# Nanobody swaps against a DUF5615 protein

The target was a DUF5615 domain-containing protein from Planctomycetota.

Target sequence: MTQAAIQFHLDECIPERVAHGLRRLDRECTTTHEAELRGATDLDHVEYCRKHAKVLVTRDRDFLRIADQGHEHAGIIFWTEKHPPSQLVRDIDALCFQTTLAELRNAVIYV

Starting nanobody, numbered sequentially rather than by an antibody scheme: QVQLQESGGGLVQAGGSLTLSCAVSGLTFSSATIGWFRQAPGKEREFVAAIRWRDDKTYYTDSVKGRFTISRDNAKNTVFLQMNSLKPEDTAVYYCAALTLTYEGSTYIPRLKWYWGQGTQVTVSS

Predicted starting complex, target first:
Amino acid sequence: MTQAAIQFHLDECIPERVAHGLRRLDRECTTTHEAELRGATDLDHVEYCRKHAKVLVTRDRDFLRIADQGHEHAGIIFWTEKHPPSQLVRDIDALCFQTTLAELRNAVIYV
Amino acid sequence: QVQLQESGGGLVQAGGSLTLSCAVSGLTFSSATIGWFRQAPGKEREFVAAIRWRDDKTYYTDSVKGRFTISRDNAKNTVFLQMNSLKPEDTAVYYCAALTLTYEGSTYIPRLKWYWGQGTQVTVSS
Repeated sequence: MTQAAIQFHLDECIPERVAHGLRRLDRECTTTHEAELRGATDLDHVEYCRKHAKVLVTRDRDFLRIADQGHEHAGIIFWTEKHPPSQLVRDIDALCFQTTLAELRNAVIYV
Repeated sequence: QVQLQESGGGLVQAGGSLTLSCAVSGLTFSSATIGWFRQAPGKEREFVAAIRWRDDKTYYTDSVKGRFTISRDNAKNTVFLQMNSLKPEDTAVYYCAALTLTYEGSTYIPRLKWYWGQGTQVTVSS
């Protein structure tokens, strides 16, 4: 049985070095620029992530509101900024050991 | 409170074997992944191996595959790292770590939380 790899999407408020750190750990991710979502609405970002089965990484509370309103999504990792970007990379990487793509569907996790 | 107590480190010649143990208390195992990281002098702490408690899924960094085996003993709440065919580059402080999802305060959103042991020295001489 093949286990699907978790993929991540980083919204524009996440420092680009987080994407670099994840890629050094062989974690697939896209940024807002790479997905051609600059100027897109928050709901557009959520729909992109849902359509492509990507877990959204953000520090923007608007995404928490969207999830609370019941919009479907493939998972949200909300960076509370208690720790620096290097720890955010480690937290995202470790979630691949702790969770599955199926368990992250419509879930929000603080990091 | 969550406690992680490592044991089993020491000095061993290249080609030799060691077993590290991590006794774990004070956490809910059904939501935990427990494993080992290591840090050599002057280097960043790096992932070695982990076992997800709920389904025994195991993970290894490439450099230890085939040589190291992670396992657990449910009755003793203990995780083991069997290290075979040790090399000088395996020399490091080995840390037991636990990763959990916890609910804090009145929120229904879980937070990722790390717990760390104090570390145990493994030295592999040539």

Nothing was measured at the bench; all structures and effects on binding were model predictions.

## CDR3 beside target Leu95

Trial 1, L112H, was predicted to impair binding severely. Leu112 in the binder's CDR3 had rested against target Asp91, Leu95 and Val111, its backbone hydrogen-bonded to that of target Tyr110. The variant could not be placed reliably. A polar ring probably suited this largely greasy site poorly.

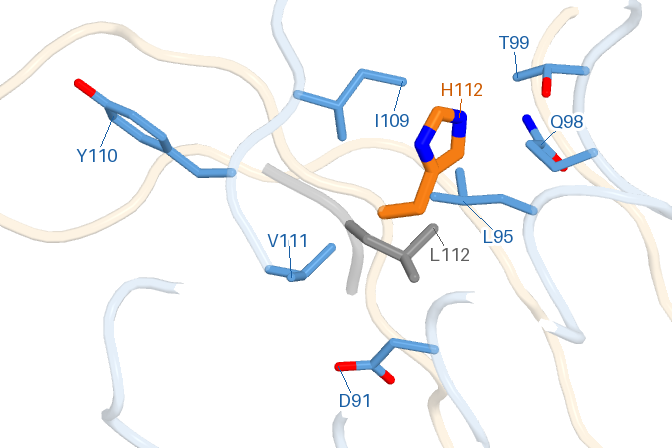
L112H overlaid on the earlier pose near target Asp91, Leu95 and Val111, with the old side chain gray, the new one orange and target residues blue. Each close-up shows one of several predicted models, with close polar atoms joined by dashes; the text counts only contacts that most of the models share.

Trial 2, L112I, came out behind in the prediction. Isoleucine kept leucine's contacts, and binder Leu99 gained one with target Gln98. The contacts did not explain the loss, though branching nearer the backbone may have fitted less comfortably.

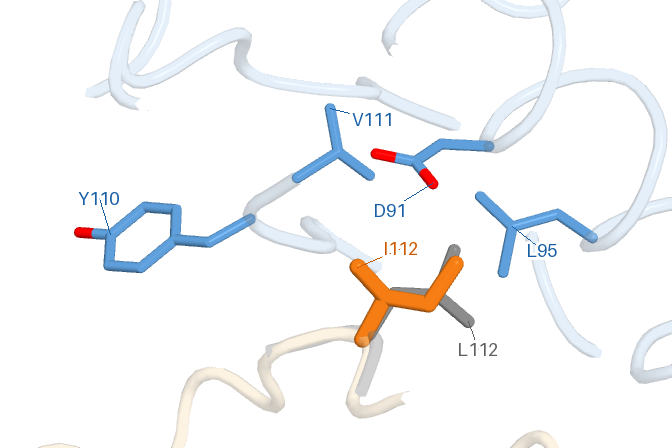
L112I beside target Asp91, Leu95, Tyr110 and Val111.

Trial 3 combined L101W, R111N and L112R, and the predicted effect was strongly negative. Binder Leu101 had touched target Gln98 and Ile109, while binder Arg111 had hydrogen-bonded to target Thr80. No dependable pose emerged. Extra bulk at 101 and a charge at 112 were both plausible causes.

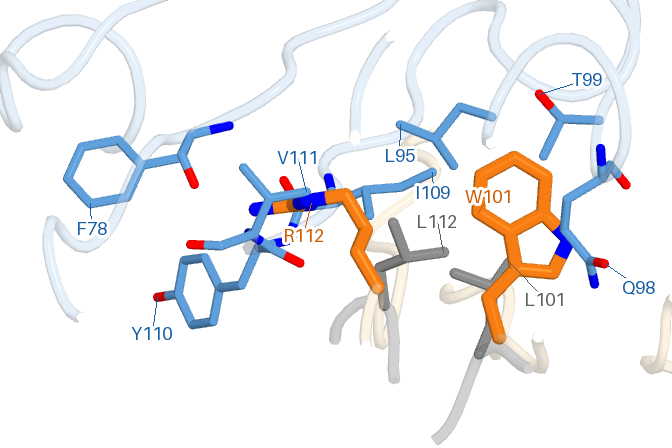
L112R and L101W overlaid on the earlier pose near target Leu95, Gln98 and Ile109.

## The loops around target Phe97 and Gln98

In trial 4, T33P was computed to be highly unfavorable. Thr33 in CDR1 had hydrogen-bonded to the backbone of target Phe97 and held target Gln98 through both side chain and backbone. Proline has neither a hydroxyl nor a backbone NH, which may explain why no convincing complex was found.

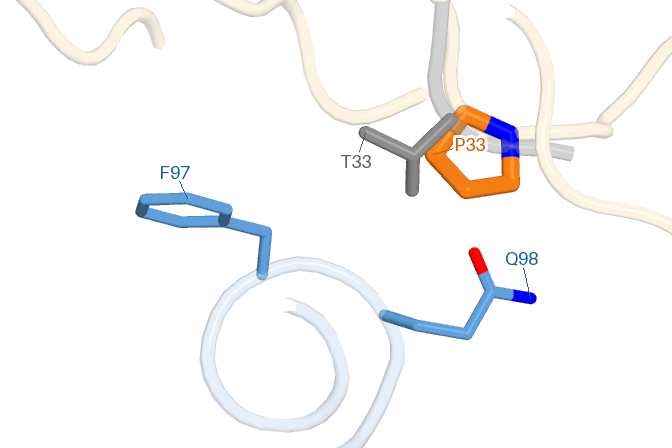
T33P overlaid on the earlier pose beside target Phe97 and Gln98.

Trial 5, with Y59F, L99D and I109V, came out far behind in the prediction. In a shifted pose, the binder's ring at 59 extended its contact from target Phe97 to Gln98 and Thr99. Binder Asp99 traded leucine's contact with target Ala94 for a hydrogen bond to Gln98, and binder Val109 lost hold of target strand residues 108–110. CDR1's hydrogen bonds to Gln98 also disappeared.

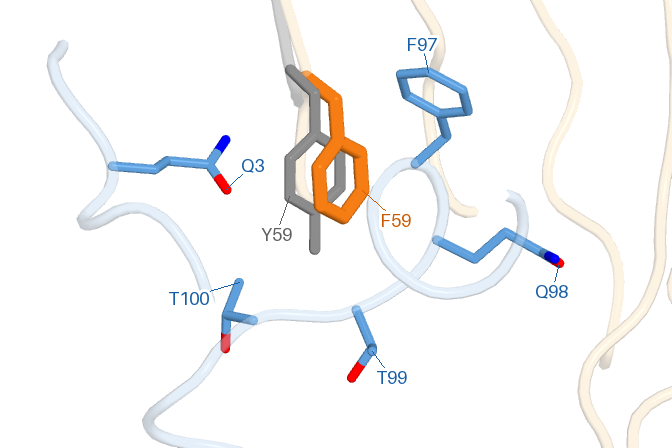
Y59F near target Phe97, Gln98 and Thr99, with the old binder overlaid on the new pose.

The swaps of trial 6, S31D, R52D and L101F, were predicted to impair binding greatly. All three original residues had contacted target Gln98. The binder now sat elsewhere: its Asp31 had no steady partner, its Asp52 met target Thr41 and Leu43 near the like-charged Asp44, and its Phe101 lay against target Glu47 and Lys51.

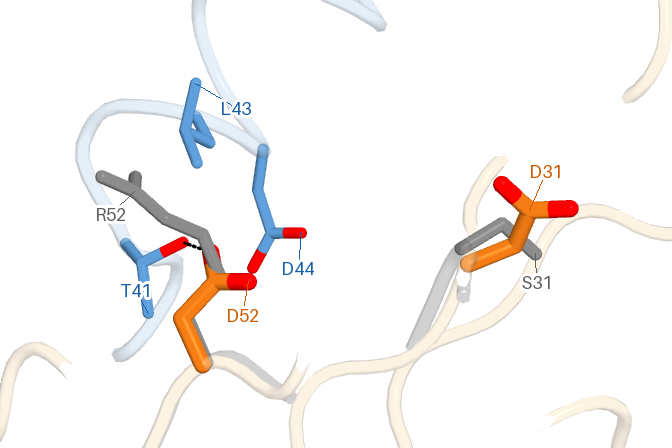
R52D and S31D with target Thr41, Leu43 and Asp44, the old binder overlaid on the new pose.

## CDR3 along the target's strand and helix

For trial 7, P110F, R111E and W114K, the predicted effect was strongly negative. Binder Phe110 added backbone pairing with target Val108, but binder Glu111 lost the bond to target Thr80. Binder Lys114 formed a salt bridge with target Asp91 while giving up tryptophan's contact with Ala94. CDR2 also lost hydrogen bonds to the target backbone, so the new contacts apparently did not repay the losses.

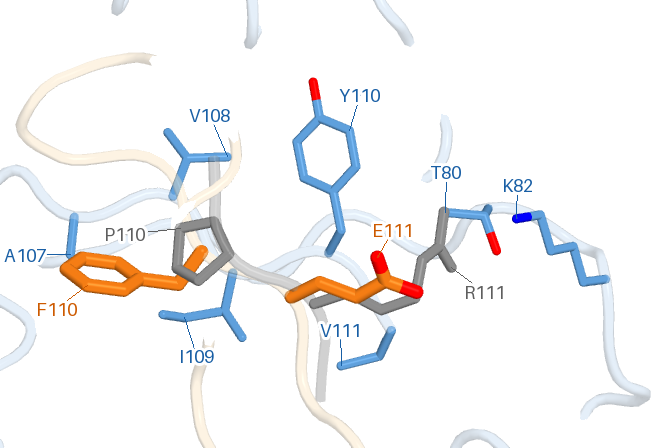
P110F and R111E near target Thr80, Val108 and Tyr110.

Trial 8, L99I, was predicted to improve binding. This CDR3 position lay against target Ala94 before and after, so the contacts gave no clear reason. Isoleucine may have fitted the helix surface better or steadied the base of the loop. The variant became the best design so far.

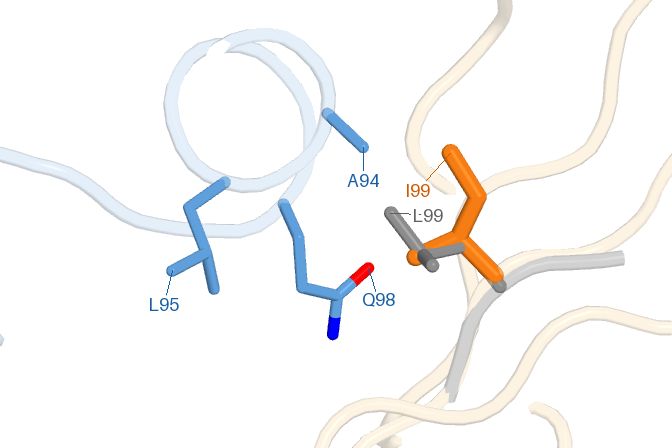
L99I beside target Ala94, Leu95 and Gln98.

Trial 9 added D56G, Y108T and W114L, and came out ahead in the prediction. Binder positions 56 and 108 had no lasting target contact in either form. Binder Leu114 kept target Ala94 but shed tryptophan's contacts with Arg90 and Asp91. Binder Ile99 now reached target Phe97, while binder Arg52 lost its bond to that residue's backbone. No single swap could be credited, and all three were carried forward.

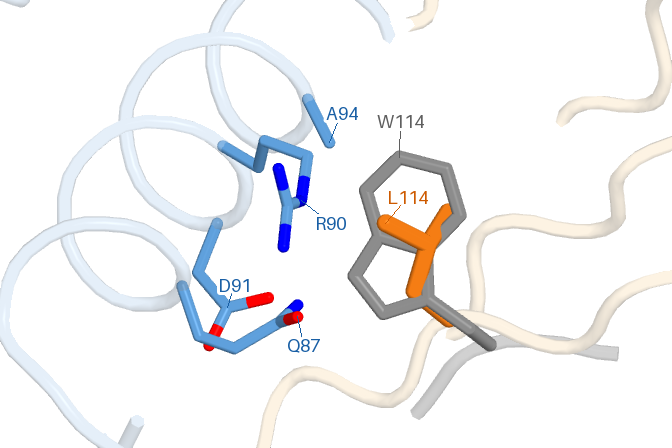
W114L near target Arg90, Asp91 and Ala94.

Trial 10, with T108H, P110Y and L114W, was computed to be roughly neutral. Binder His108 and Tyr110 gained backbone bonds to target Val108, and the restored tryptophan regained target Arg90 and Asp91. Losses elsewhere, including binder Thr33's bond to target Phe97, may have offset these gains. The swaps were not kept.

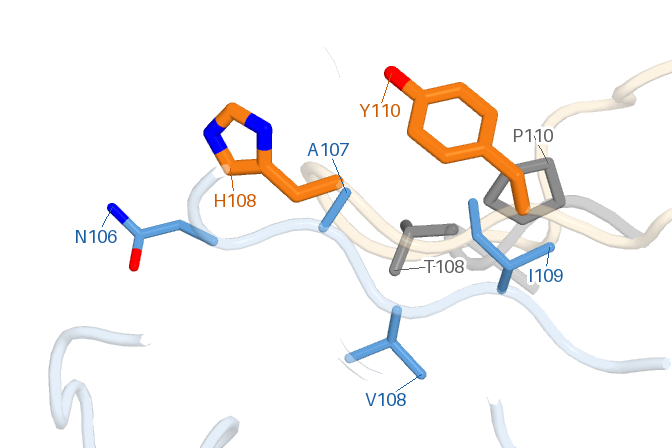
P110Y and T108H beside target Ala107, Val108 and Ile109.

In trial 11, I99T fell far behind the best design so far in the prediction. Threonine still touched target Ala94 but exchanged Phe97 for Gln98. Since it branches as isoleucine does, the result suggested that this position needed hydrophobic bulk as well as shape.

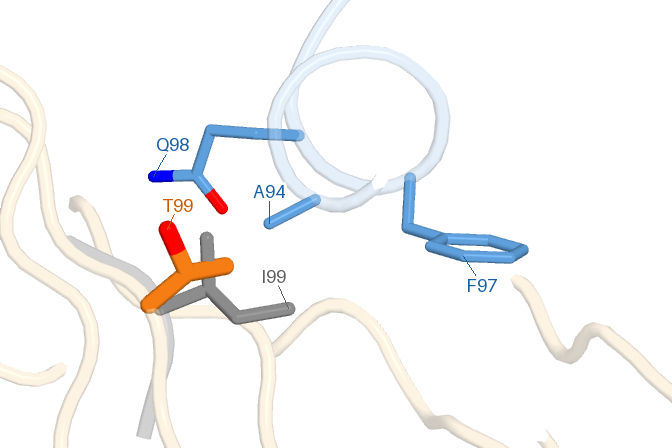
I99T beside target Ala94, Phe97 and Gln98.

## CDR1 at the end of the target helix

T33V, in trial 12, was computed to be very unfavorable. Valine stayed against target Phe97 and Gln98 but made none of threonine's hydrogen bonds, and binder Arg54 lost its bond to the Gln98 backbone. Valine is nearly threonine's size, which pointed to the hydroxyl as the important feature.

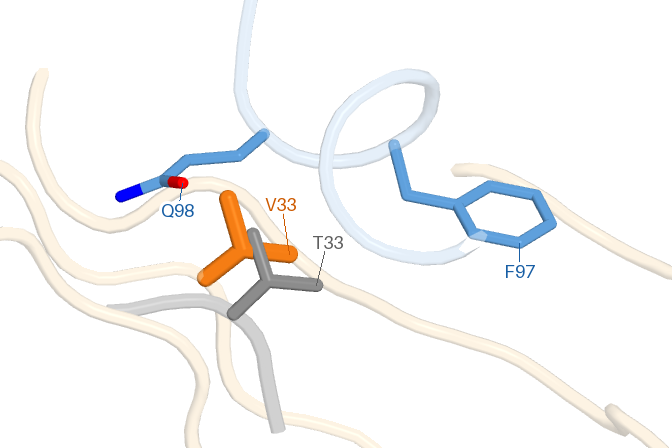
T33V beside target Phe97 and Gln98.

Trial 13 brought together T33S, I99Y and L101I, with a strongly negative predicted effect. The original residues had together covered target Ala94, Leu95, Phe97, Gln98 and Ile109, whereas the variant's placement was uncertain. Tyrosine may have crowded the helix, but its effect was not isolated.

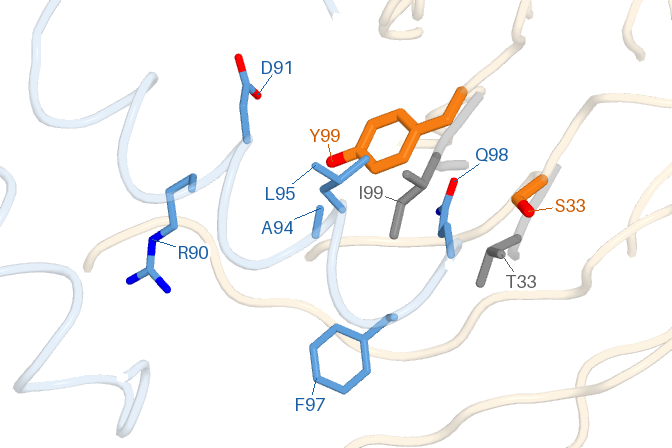
I99Y and T33S near target Ala94, Phe97 and Gln98.

Trial 14, with S31Y, T33S and R111Y, was predicted to impair binding. Binder Tyr31 preserved the backbone bond to target Gln98. Binder Ser33 still bonded to target Phe97 but no longer to Gln98, and binder Tyr111 kept target Tyr110 while losing Thr80. Binder Arg54's bond to Gln98 went too, so a looser hold on that glutamine was one possible cause.

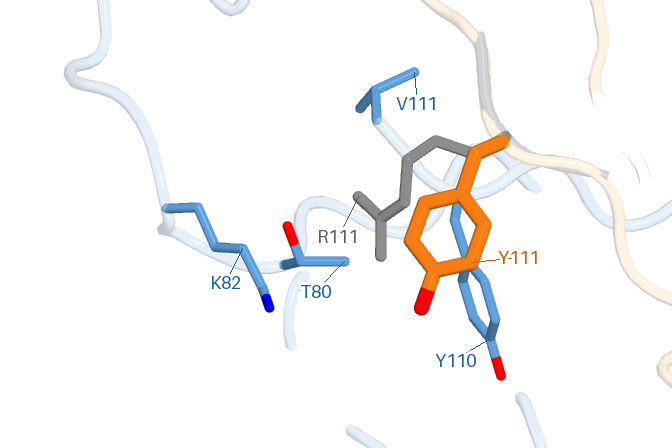
R111Y near target Thr80, Lys82 and Tyr110.

## CDR3 beside target Tyr110

Y59M, R111A and L112K put trial 15 far behind in the prediction. The binder adopted another pose, in which its Met59 only grazed target Phe97 and its Ala111 touched target Val108 and Tyr110. Binder Lys112 paired with the target strand, leaving leucine's site at Asp91, Ala94 and Leu95. This was consistent with that site resisting a charged side chain.

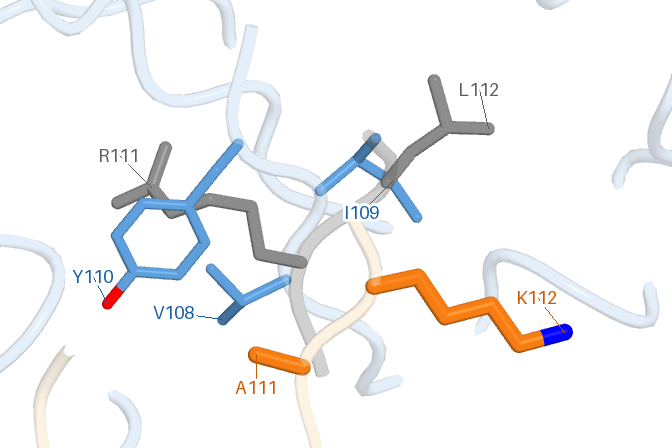
L112K and R111A near target Val108, Ile109 and Tyr110, with the old binder overlaid on the new pose.

Trial 16, R111S, left predicted binding about the same. Serine lost arginine's bond to target Thr80 and most of its contact with Tyr110, but also removed a positive charge near target Lys82. These effects may have cancelled, or each may have been small. The swap was not carried forward.

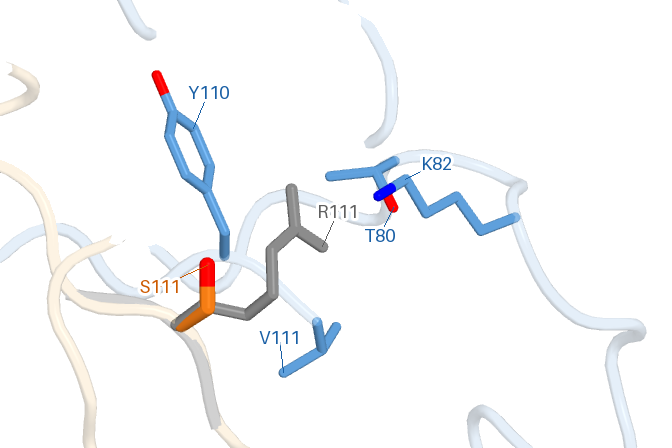
R111S near target Thr80, Lys82 and Tyr110.

## CDR2 and the helix-facing leucines

Trial 17, with A32V, R52I and L114F, was computed to be highly unfavorable. Binder position 32 still only brushed target Gln98, and binder Ile52 lacked arginine's contact with that residue. Binder Phe114 spread from target Ala94 onto Arg90 and Asp91. Meanwhile, binder Arg54 lost its bond to Gln98 and binder Ile99 lost target Phe97, which may have outweighed the broader contact.

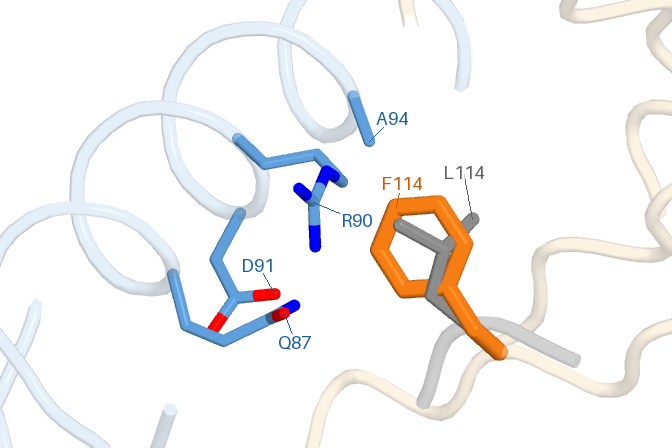
L114F near target Arg90, Asp91 and Ala94.

In trial 18, R52P, Y59L and L112F were predicted to impair binding sharply. In a different pose, binder Pro52 had no stable target partner and binder Leu59 scarcely reached target Phe97. Binder Phe112 lay on target Ala107 and Ile109, away from the helix, perhaps because its ring was too large for leucine's site.

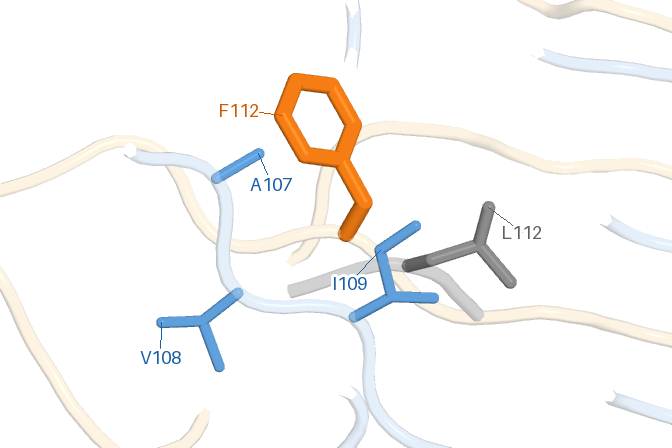
L112F near target Ala107, Val108 and Ile109, with the old binder overlaid on the new pose.

The predicted effect of R54I in trial 19 was strongly negative. Binder Arg54 had supplied a salt bridge to target Glu103 and a hydrogen bond to the Gln98 backbone. The short, uncharged isoleucine made neither, and the pose shifted. Binder Arg52 picked up Glu103 but let go of Gln98, apparently a poor substitute.

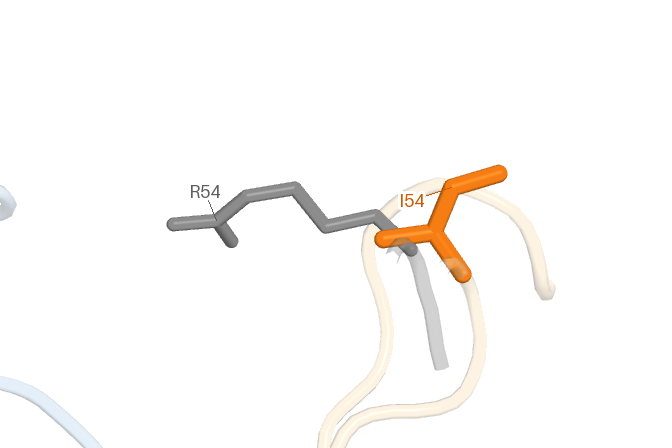
R54I with the old binder overlaid on the new pose and no target residue near enough to draw.

## The interface as a whole

The best design overall came from trial 9 and carried D56G, L99I, Y108T and W114L. It came out far ahead of the starting nanobody in the prediction, with a confidently modelled interface.

Final sequence: QVQLQESGGGLVQAGGSLTLSCAVSGLTFSSATIGWFRQAPGKEREFVAAIRWRDGKTYYTDSVKGRFTISRDNAKNTVFLQMNSLKPEDTAVYYCAAITLTYEGSTTIPRLKLYWGQGTQVTVSS

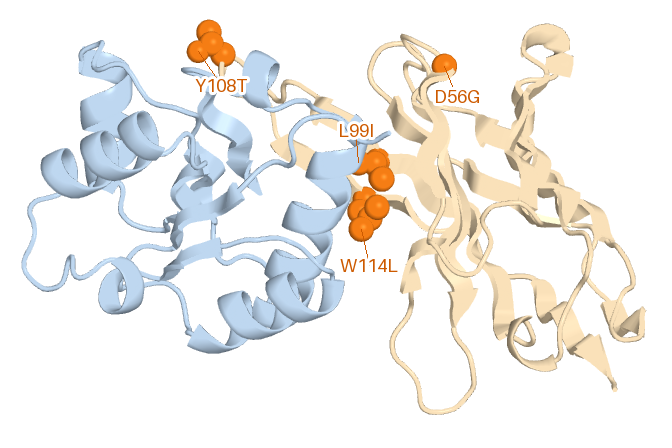
The final complex, with the target pale blue, the binder pale orange and side chains that differ from the start as orange spheres.

The predictions favored a polar grip on the end of the target helix. This meant threonine at binder position 33, bonding to target Phe97 and Gln98, and arginine at 54, reaching target Gln98 and Glu103. Binder Phe47 and Tyr59 lay against Phe97, and binder Arg52 against Gln98, although none of these was changed alone.

Along the helix, they favored aliphatic side chains: isoleucine at binder position 99 and leucine at 112, accompanied by leucines at 101 and 114 whose separate contributions were less certain. The backbones of binder Pro110 and Leu112 paired with target Tyr110, binder Ile109 covered the same strand, and position 111 tolerated serine.

The predictions argued against removing the hydroxyl at binder position 33, losing the arginine at 54, putting polar or charged residues at 99 or 112, and even reshaping Leu112 to isoleucine. Extra strand pairing brought no predicted gain in variants that also lost contacts around target Phe97 and Gln98.